Target, a spore protein from Bacillota: MPKPDDRSDNVEKLQDMLQDTEQNIRESQDYLRAHGDEISAKEKQDIEEKNQRREESIDGFRAEIQDEASQ

Starting binder, a nanobody: EVQLVESGGGLVQPGRSLTLSCAASGFTVRLFAMGWYRQAPGKQRELVAAIEFGNLKYADSVKGRFTISRDNAKNSIYLQMNSLRPEDTALYYCARLESLYYGDDVDYWGQGTQVTVSS

Here is the predicted structure of the unmutated complex.
């Protein structure tokens, strides 16, 4: 039975977070492509590890969105 | 050797303004989530403001009064604090964050700069 709640609002917030995180990955990759020669190997690795964790966050946001949609 | 060095704290009267600065070294600030936290006496450390690329986040208690900004050329972030209140009194920390949205993990902390708002 449906009841008044903020379920659609929660999904919209998660979708915004997912979109922002995807954009952060793209901007980081664009920066590395344009300026990678100016960044140390250690910092490149740090940024790539951050992007891996951003990908994991995206997976988490998708799972949460799917969970909210199944209620 | 990541370092975060805060400055700009001090004693100010209610209603006045301060600007906090955080100079970063050992990494490129523009590529990471960065933020300001504060800890008042007897309270837990709380996020005040954060920036990641073009995305901003503020604690409800400071919205409209505080502004975070980033200067990529100086590899620094700032916190403009307007309309200061006694309850803004705290030790303010610069931090590099895991994310604006997912988790509250902090990669690195600065040493902190004291802000005291008192008449």
């Amino acid at each position: 039975m449906p009841k008044p709640d903020d379920r659609s609002d929660n999904v919209e917030k998660l979708q915004d977070m997912l979109q922002d995180t995807e954009q952060n990955i793209r901007e980081s990759q664009d920066y590395l492509r344009a300026h990678g020669d100016e960044i140390s190997a250690k910092e490149k690795q740090d940024i790539e590890e951050k992007n891996q964790r951003r990908e994991e966050s995206i997976d988490g946001f998708r799972a949460e969105i799917q969970d909210e949609a199944s209620q | 050797e990541v370092q975060l060095v805060e400055s700009g704290g001090g004693l100010v009267q209610p209603g006045r303004s301060l600007t906090l600065s955080c100079a970063a070294s050992g990494f490129t600030v523009r590529l990471f989530a960065m933020g300001w936290y504060r800890q008042a006496p007897g309270k837990q450390r709380e996020l005040v403001a954060a920036i990641e690329f073009g995305n901003l986040k503020y604690a409800d208690s400071v919205k409209g009064r505080f502004t975070i900004s980033r200067d990529n050329a100086k590899n620094s972030i700032y916190l403009q604090m307007n309309s200061l209140r006694p309850e803004d009194t705290a030790l303010y920390y610069c931090a590099r964050l895991e994310s604006l949205y997912y988790g509250d993990d902090v990669d690195y902390w600065g040493q902190g700069t004291q802000v005291t708002v008192s008449s």

The site is helical, mixing the target's hydrophobic M17, Y31 and I47 with polar and charged residues such as N24, D46, K50 and R54. All three binder loops, CDR1 to CDR3, reach it. Numbering is sequential along each chain, with no antibody scheme. Every structure and binding outcome here is computed, not measured. Each trial makes one substitution in the incumbent, the best binder so far.

## Trial 1: position 101

Problem: Can Y to W at position 101 be regarded as beneficial for engaging the target?

Solution: No, it is predicted to be inconsequential, and the incumbent stays. Either ring in CDR3 rests against target M17, but tryptophan loses the hydrogen bond to target D20. Binder L31's backbone hydrogen bond to target R54 and binder D107's salt bridge to target K50 also go, without evident net cost.

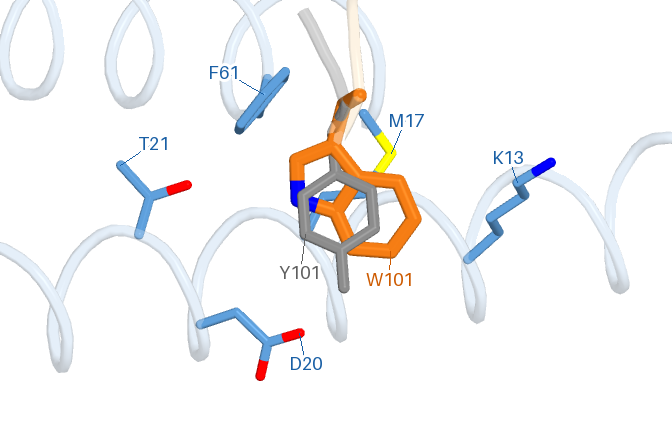
Y (gray) to W (orange) at position 101, with target residues including M17 and D20 in blue. Each close-up shows one of several predicted models, with close polar atoms joined by dashes; only those that persist from model to model count as bonds in the text.

## Trial 2: position 30

Problem: What is the expected binding outcome of R to G at position 30?

Solution: Binding is predicted to be unchanged, so arginine stays. Glycine gives up this CDR1 side chain's contact with target Y31, which suggests that the contact contributes little.

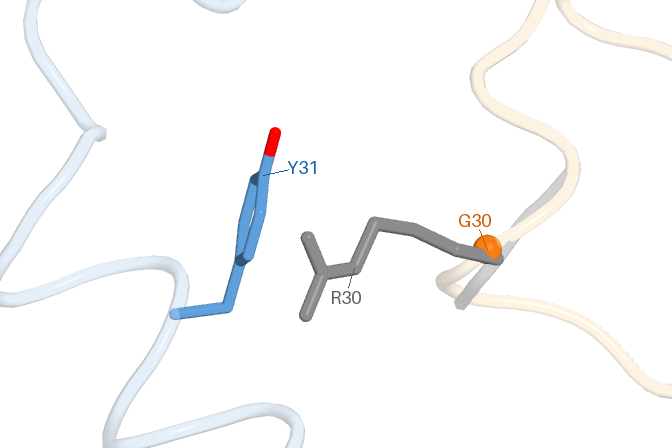
R to G at position 30, beside target Y31.

## Trial 3: position 54

Problem: Should I prioritize G to R at position 54 when choosing binders to make?

Solution: Yes, predicted binding rises, and this becomes the incumbent. Glycine makes no stable contact from CDR2, whereas arginine hydrogen-bonds to target Q23 and forms a salt bridge with target E27. Its reach and positive charge probably suit this acidic stretch.

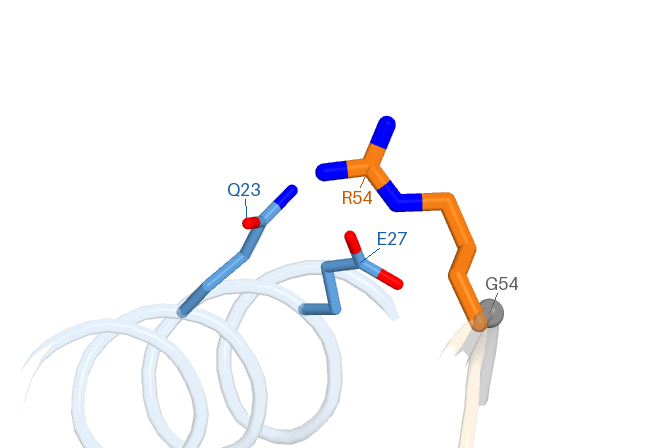
G to R at position 54, with target Q23 and E27.

## Trial 4: position 30

Problem: Predict the effect of R to W at position 30 on complex formation.

Solution: Complex formation is predicted to be disfavoured, and arginine stays. Tryptophan still meets target Y31, but binder F53 loses contact with target S28. Since glycine is tolerated here, the bulky ring is a likelier cause than the missing charge.

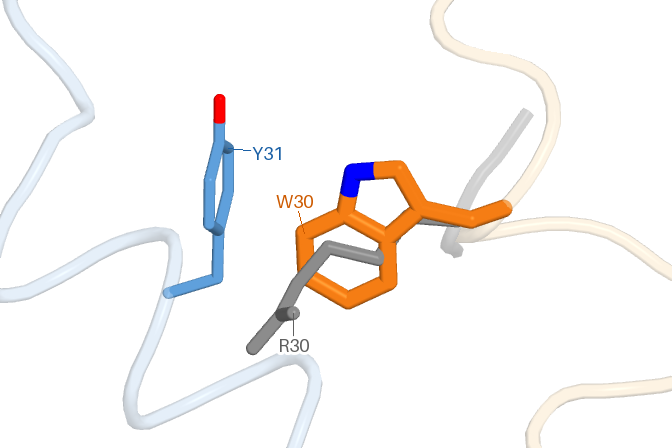
R to W at position 30, beside target Y31.

## Trial 5: position 53

Problem: Suppose someone changes F to Y at position 53. Is that an upgrade for binding?

Solution: No, it is a predicted downgrade and is dropped. Phenylalanine in CDR2 lies against target N24, E27 and S28, and tyrosine loses S28. Target N24 also trades a hydrogen bond with binder N55 for one with binder E52. The added hydroxyl may force a poorer fit.

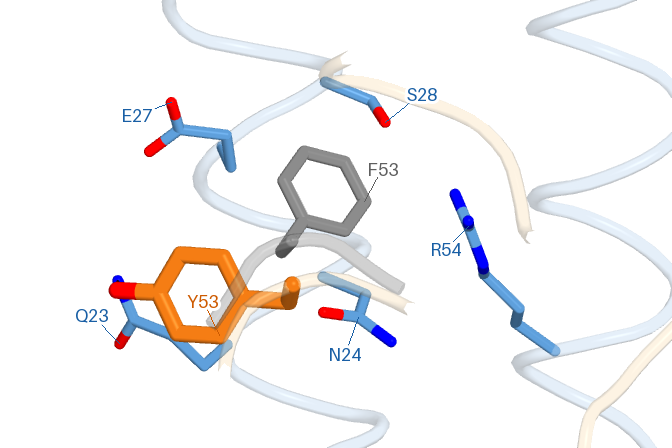
F to Y at position 53, with target N24, E27 and S28.

## Trial 6: position 102

Problem: Does Y to H at position 102 benefit engagement of the target?

Solution: No, its modelled effect is negligible, and tyrosine stays. This CDR3 tyrosine touches target F61 and hydrogen-bonds to target S57, while histidine only grazes S57. Other losses include binder R54's salt bridge to target E27, so the contacts do not explain the tie.

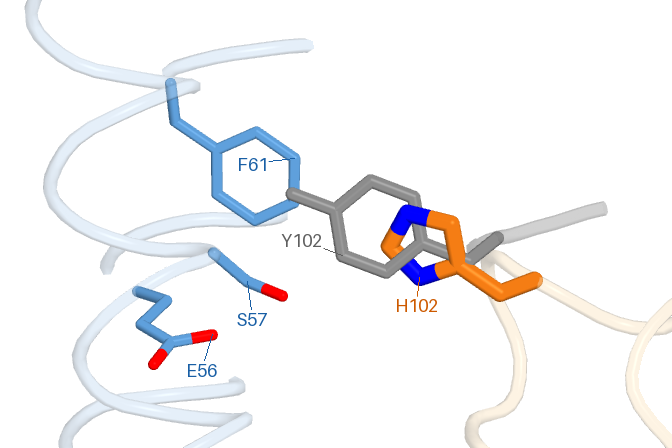
Y to H at position 102, with target E56, S57 and F61.

## Trial 7: position 102

Problem: What binding outcome is expected from Y to F at position 102?

Solution: No change is expected, and the incumbent stands. Without the hydroxyl, the hydrogen bond to target S57 disappears, and the ring lies along target R53, R54 and S57. Together with the histidine result, this suggests that the bond is dispensable.

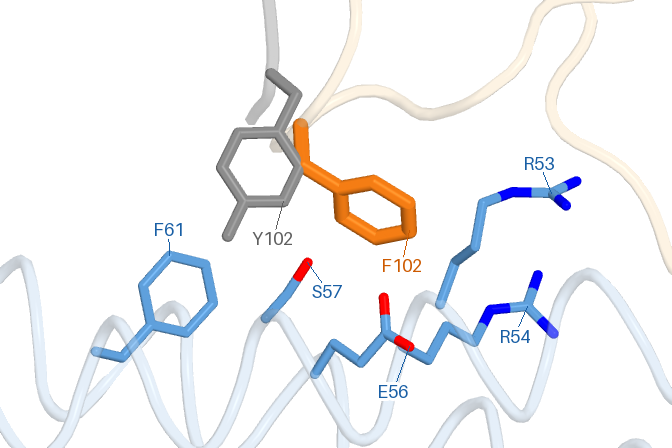
Y to F at position 102, with target R53, R54, S57 and F61.

## Trial 8: position 28

Problem: Should I prioritize T to P at position 28?

Solution: Yes, computed binding rises, and proline joins the incumbent. Threonine in CDR1 touches target Y31 and hydrogen-bonds to target E43 through both backbone and side chain. Proline gives up those bonds and nestles against target Y31, E43 and I47. Broader nonpolar contact, perhaps with a stiffer loop, seems to outweigh the losses, which include binder N55's contacts with target D20 and N24.

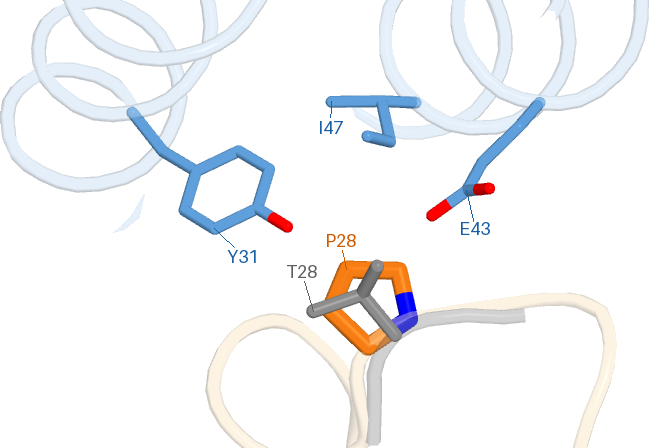
T to P at position 28, with target Y31, E43 and I47.

## Trial 9: position 52

Problem: Predict how E to L at position 52 affects complex formation.

Solution: It is predicted to be strongly disfavoured, so glutamate stays. The salt bridge from CDR2 to target R54 vanishes, and leucine merely brushes target N24. The binder shifts, losing CDR1 contacts with target Y31, D46 and I47. The charge pair probably helps hold the binder in register.

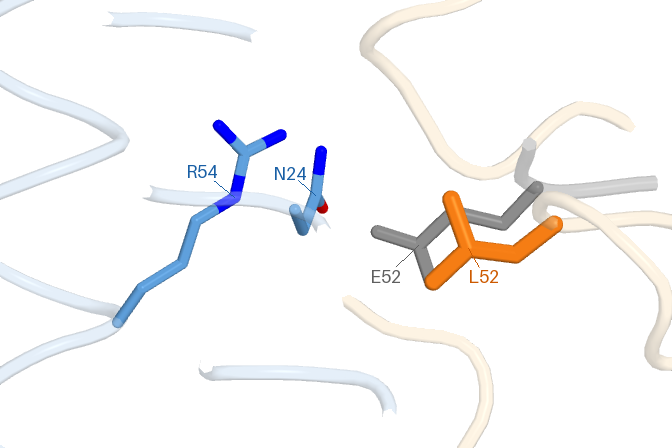
E to L at position 52, with target N24 and R54.

## Trial 10: position 96

Problem: Suppose someone changes R to N at position 96. Is that an upgrade?

Solution: No, it is a large predicted downgrade, and arginine stays. Arginine reaches from CDR3 to form a salt bridge with target D46, while the shorter, neutral asparagine makes no lasting contact. The bridge apparently outweighs any repulsion from nearby target R53.

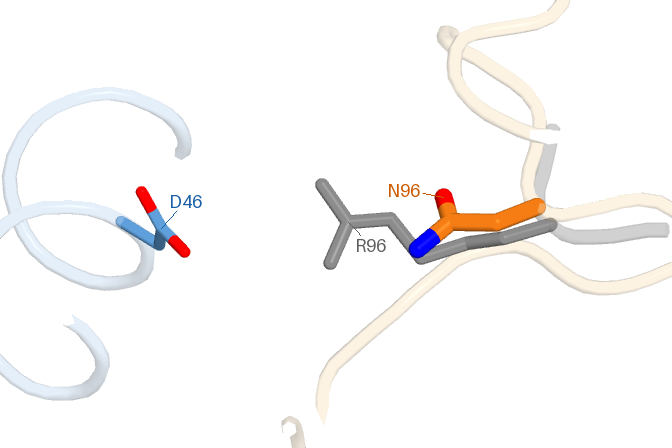
R to N at position 96, beside target D46.

## Trial 11: position 31

Problem: Can L to R at position 31 be regarded as beneficial?

Solution: No, it is predicted to be severely detrimental, and leucine stays. This CDR1 leucine sits against target S28, Y31 and I47. With arginine, the binder cannot be placed reliably, so its contacts are unknown. A long, charged side chain plausibly fits this largely nonpolar patch poorly.

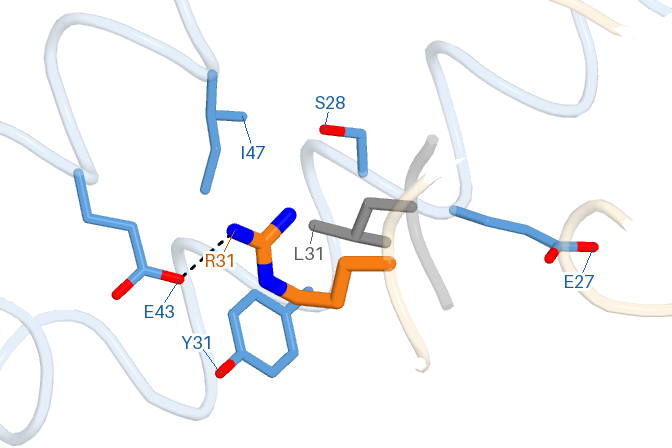
L to R at position 31, with target S28, Y31 and I47.

## Trial 12: position 97

Problem: What is the expected binding outcome of L to I at position 97?

Solution: Improved binding is expected, and isoleucine joins the incumbent. Both residues only skim target K50, so direct contacts do not explain the gain. Elsewhere, binder L31 now reaches target E27, and binder F53 reaches target D20 and Q23. Branching nearer the backbone may adjust CDR3 and its neighbouring loops.

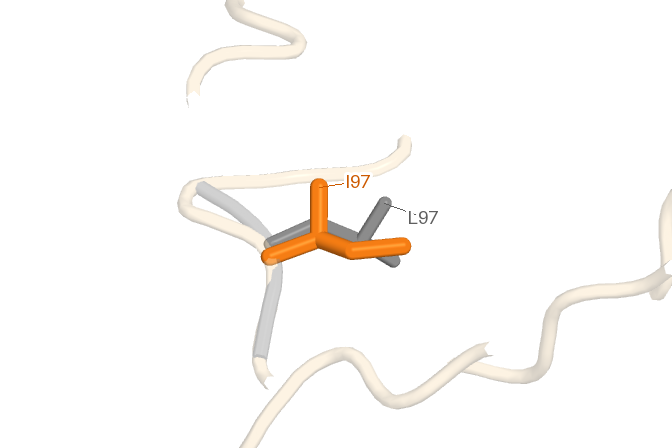
L to I at position 97, with no target residue near enough to draw.

## Trial 13: position 31

Problem: Should I prioritize a binder with L to G at position 31?

Solution: No, predicted binding falls sharply, and the incumbent stands. Glycine keeps the backbone hydrogen bond to target R54 but loses leucine's contacts with target E27, S28, Y31 and I47. New CDR2 contacts do not compensate. Alongside the arginine result, this points to a need for nonpolar bulk.

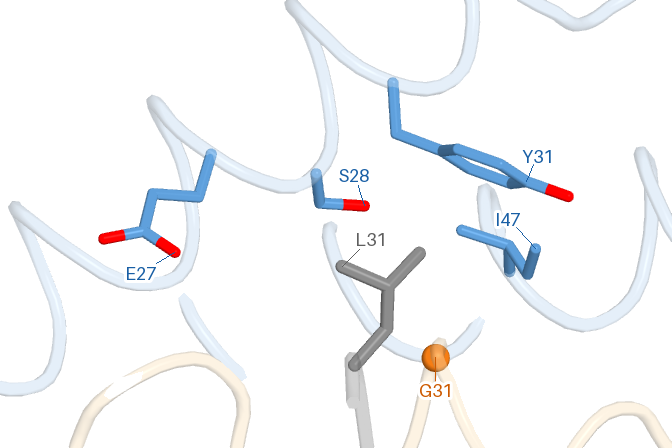
L to G at position 31, with target E27, S28, Y31 and I47.

## Trial 14: position 54

Problem: Predict the effect of R to G at binder position 54 on complex formation.

Solution: Complex formation is predicted to be disfavoured, so arginine stays. In this incumbent its salt bridge is with target D20, and glycine leaves no contact. Arginine again beats glycine, now with a different partner, suggesting that the acidic stretch matters more than any single pairing.

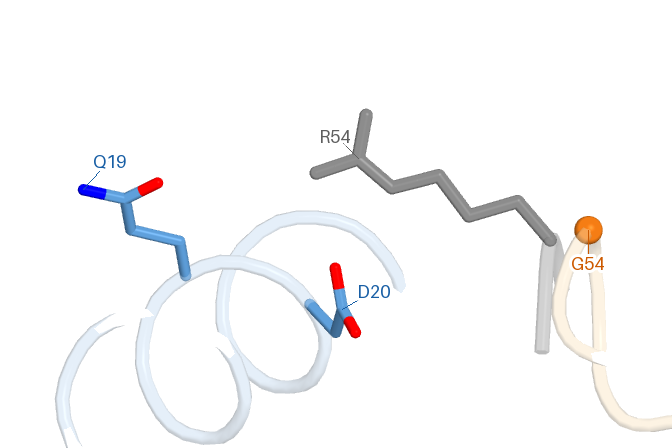
R to G at position 54, with target Q19 and D20.

## Trial 15: position 32

Problem: Suppose someone changes F to Y at position 32. Is that an upgrade for binding?

Solution: No, the prediction is more of a wash, and phenylalanine stays. The CDR1 ring keeps its contacts with target I47 and K50 but leaves target D46, while binder P28 loses target I47. The retained aromatic packing may be enough.

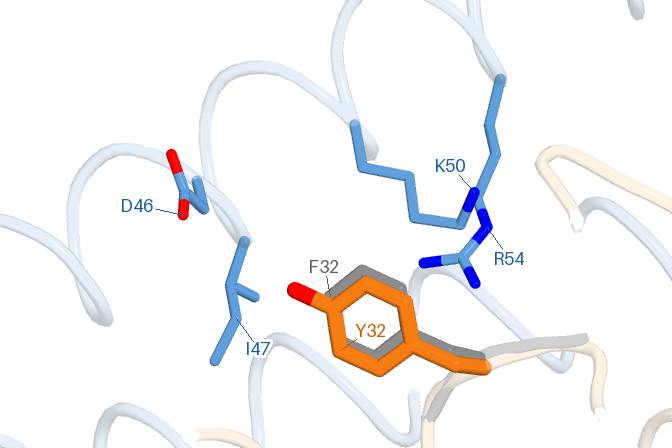
F to Y at position 32, with target D46, I47 and K50.

## Trial 16: position 53

Problem: Can F to T at position 53 be regarded as beneficial?

Solution: No, it is predicted to be detrimental and is dropped. Phenylalanine spans target D20, Q23 and N24, whereas threonine reaches only N24, albeit with a hydrogen bond. Binder R54 also loses its salt bridge to target D20. Since tyrosine fares worse too, a plain aromatic ring seems to fit best.

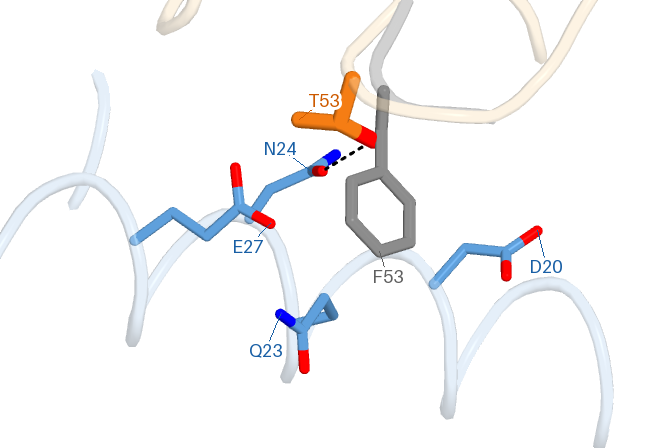
F to T at position 53, with target D20, Q23 and N24.

## What the predictions favour

The best design overall: EVQLVESGGGLVQPGRSLTLSCAASGFPVRLFAMGWYRQAPGKQRELVAAIEFRNLKYADSVKGRFTISRDNAKNSIYLQMNSLRPEDTALYYCARIESLYYGDDVDYWGQGTQVTVSS

It carries T to P at position 28, G to R at position 54 and L to I at position 97. Its predicted binding is far better than the starting binder's, and its interface is modelled with moderate confidence.

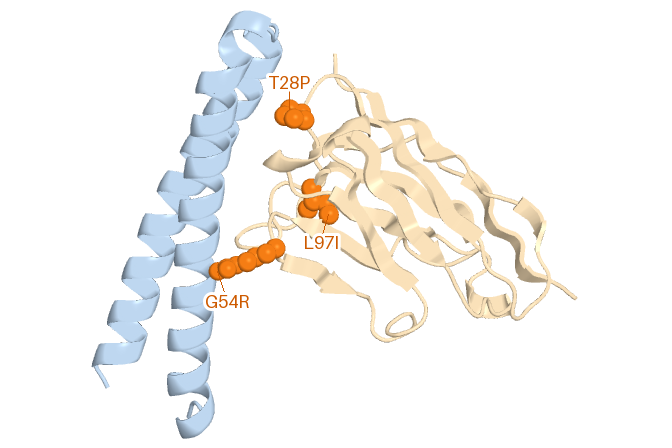
The whole complex, with the target pale blue, the binder pale orange and side chains differing from the start as orange spheres.

The predictions favour a nonpolar anchor supported by matched charges. The binder positions that matter most are L31 against target Y31 and I47, acidic E52 opposite target R54, and basic R96 opposite target D46. The binder also does better with proline at 28, phenylalanine at 53, arginine at 54 and isoleucine at 97. Binder E98 and D107 pair with target K50, though neither is varied.

Binder positions 32, 101 and 102 tolerate the alternative rings tried. The predictions argue against removing or charging the side chain at 31, neutralizing 52 or 96, placing tryptophan at 30, returning 54 to glycine, and replacing the plain ring at 53 with a hydroxyl-bearing side chain.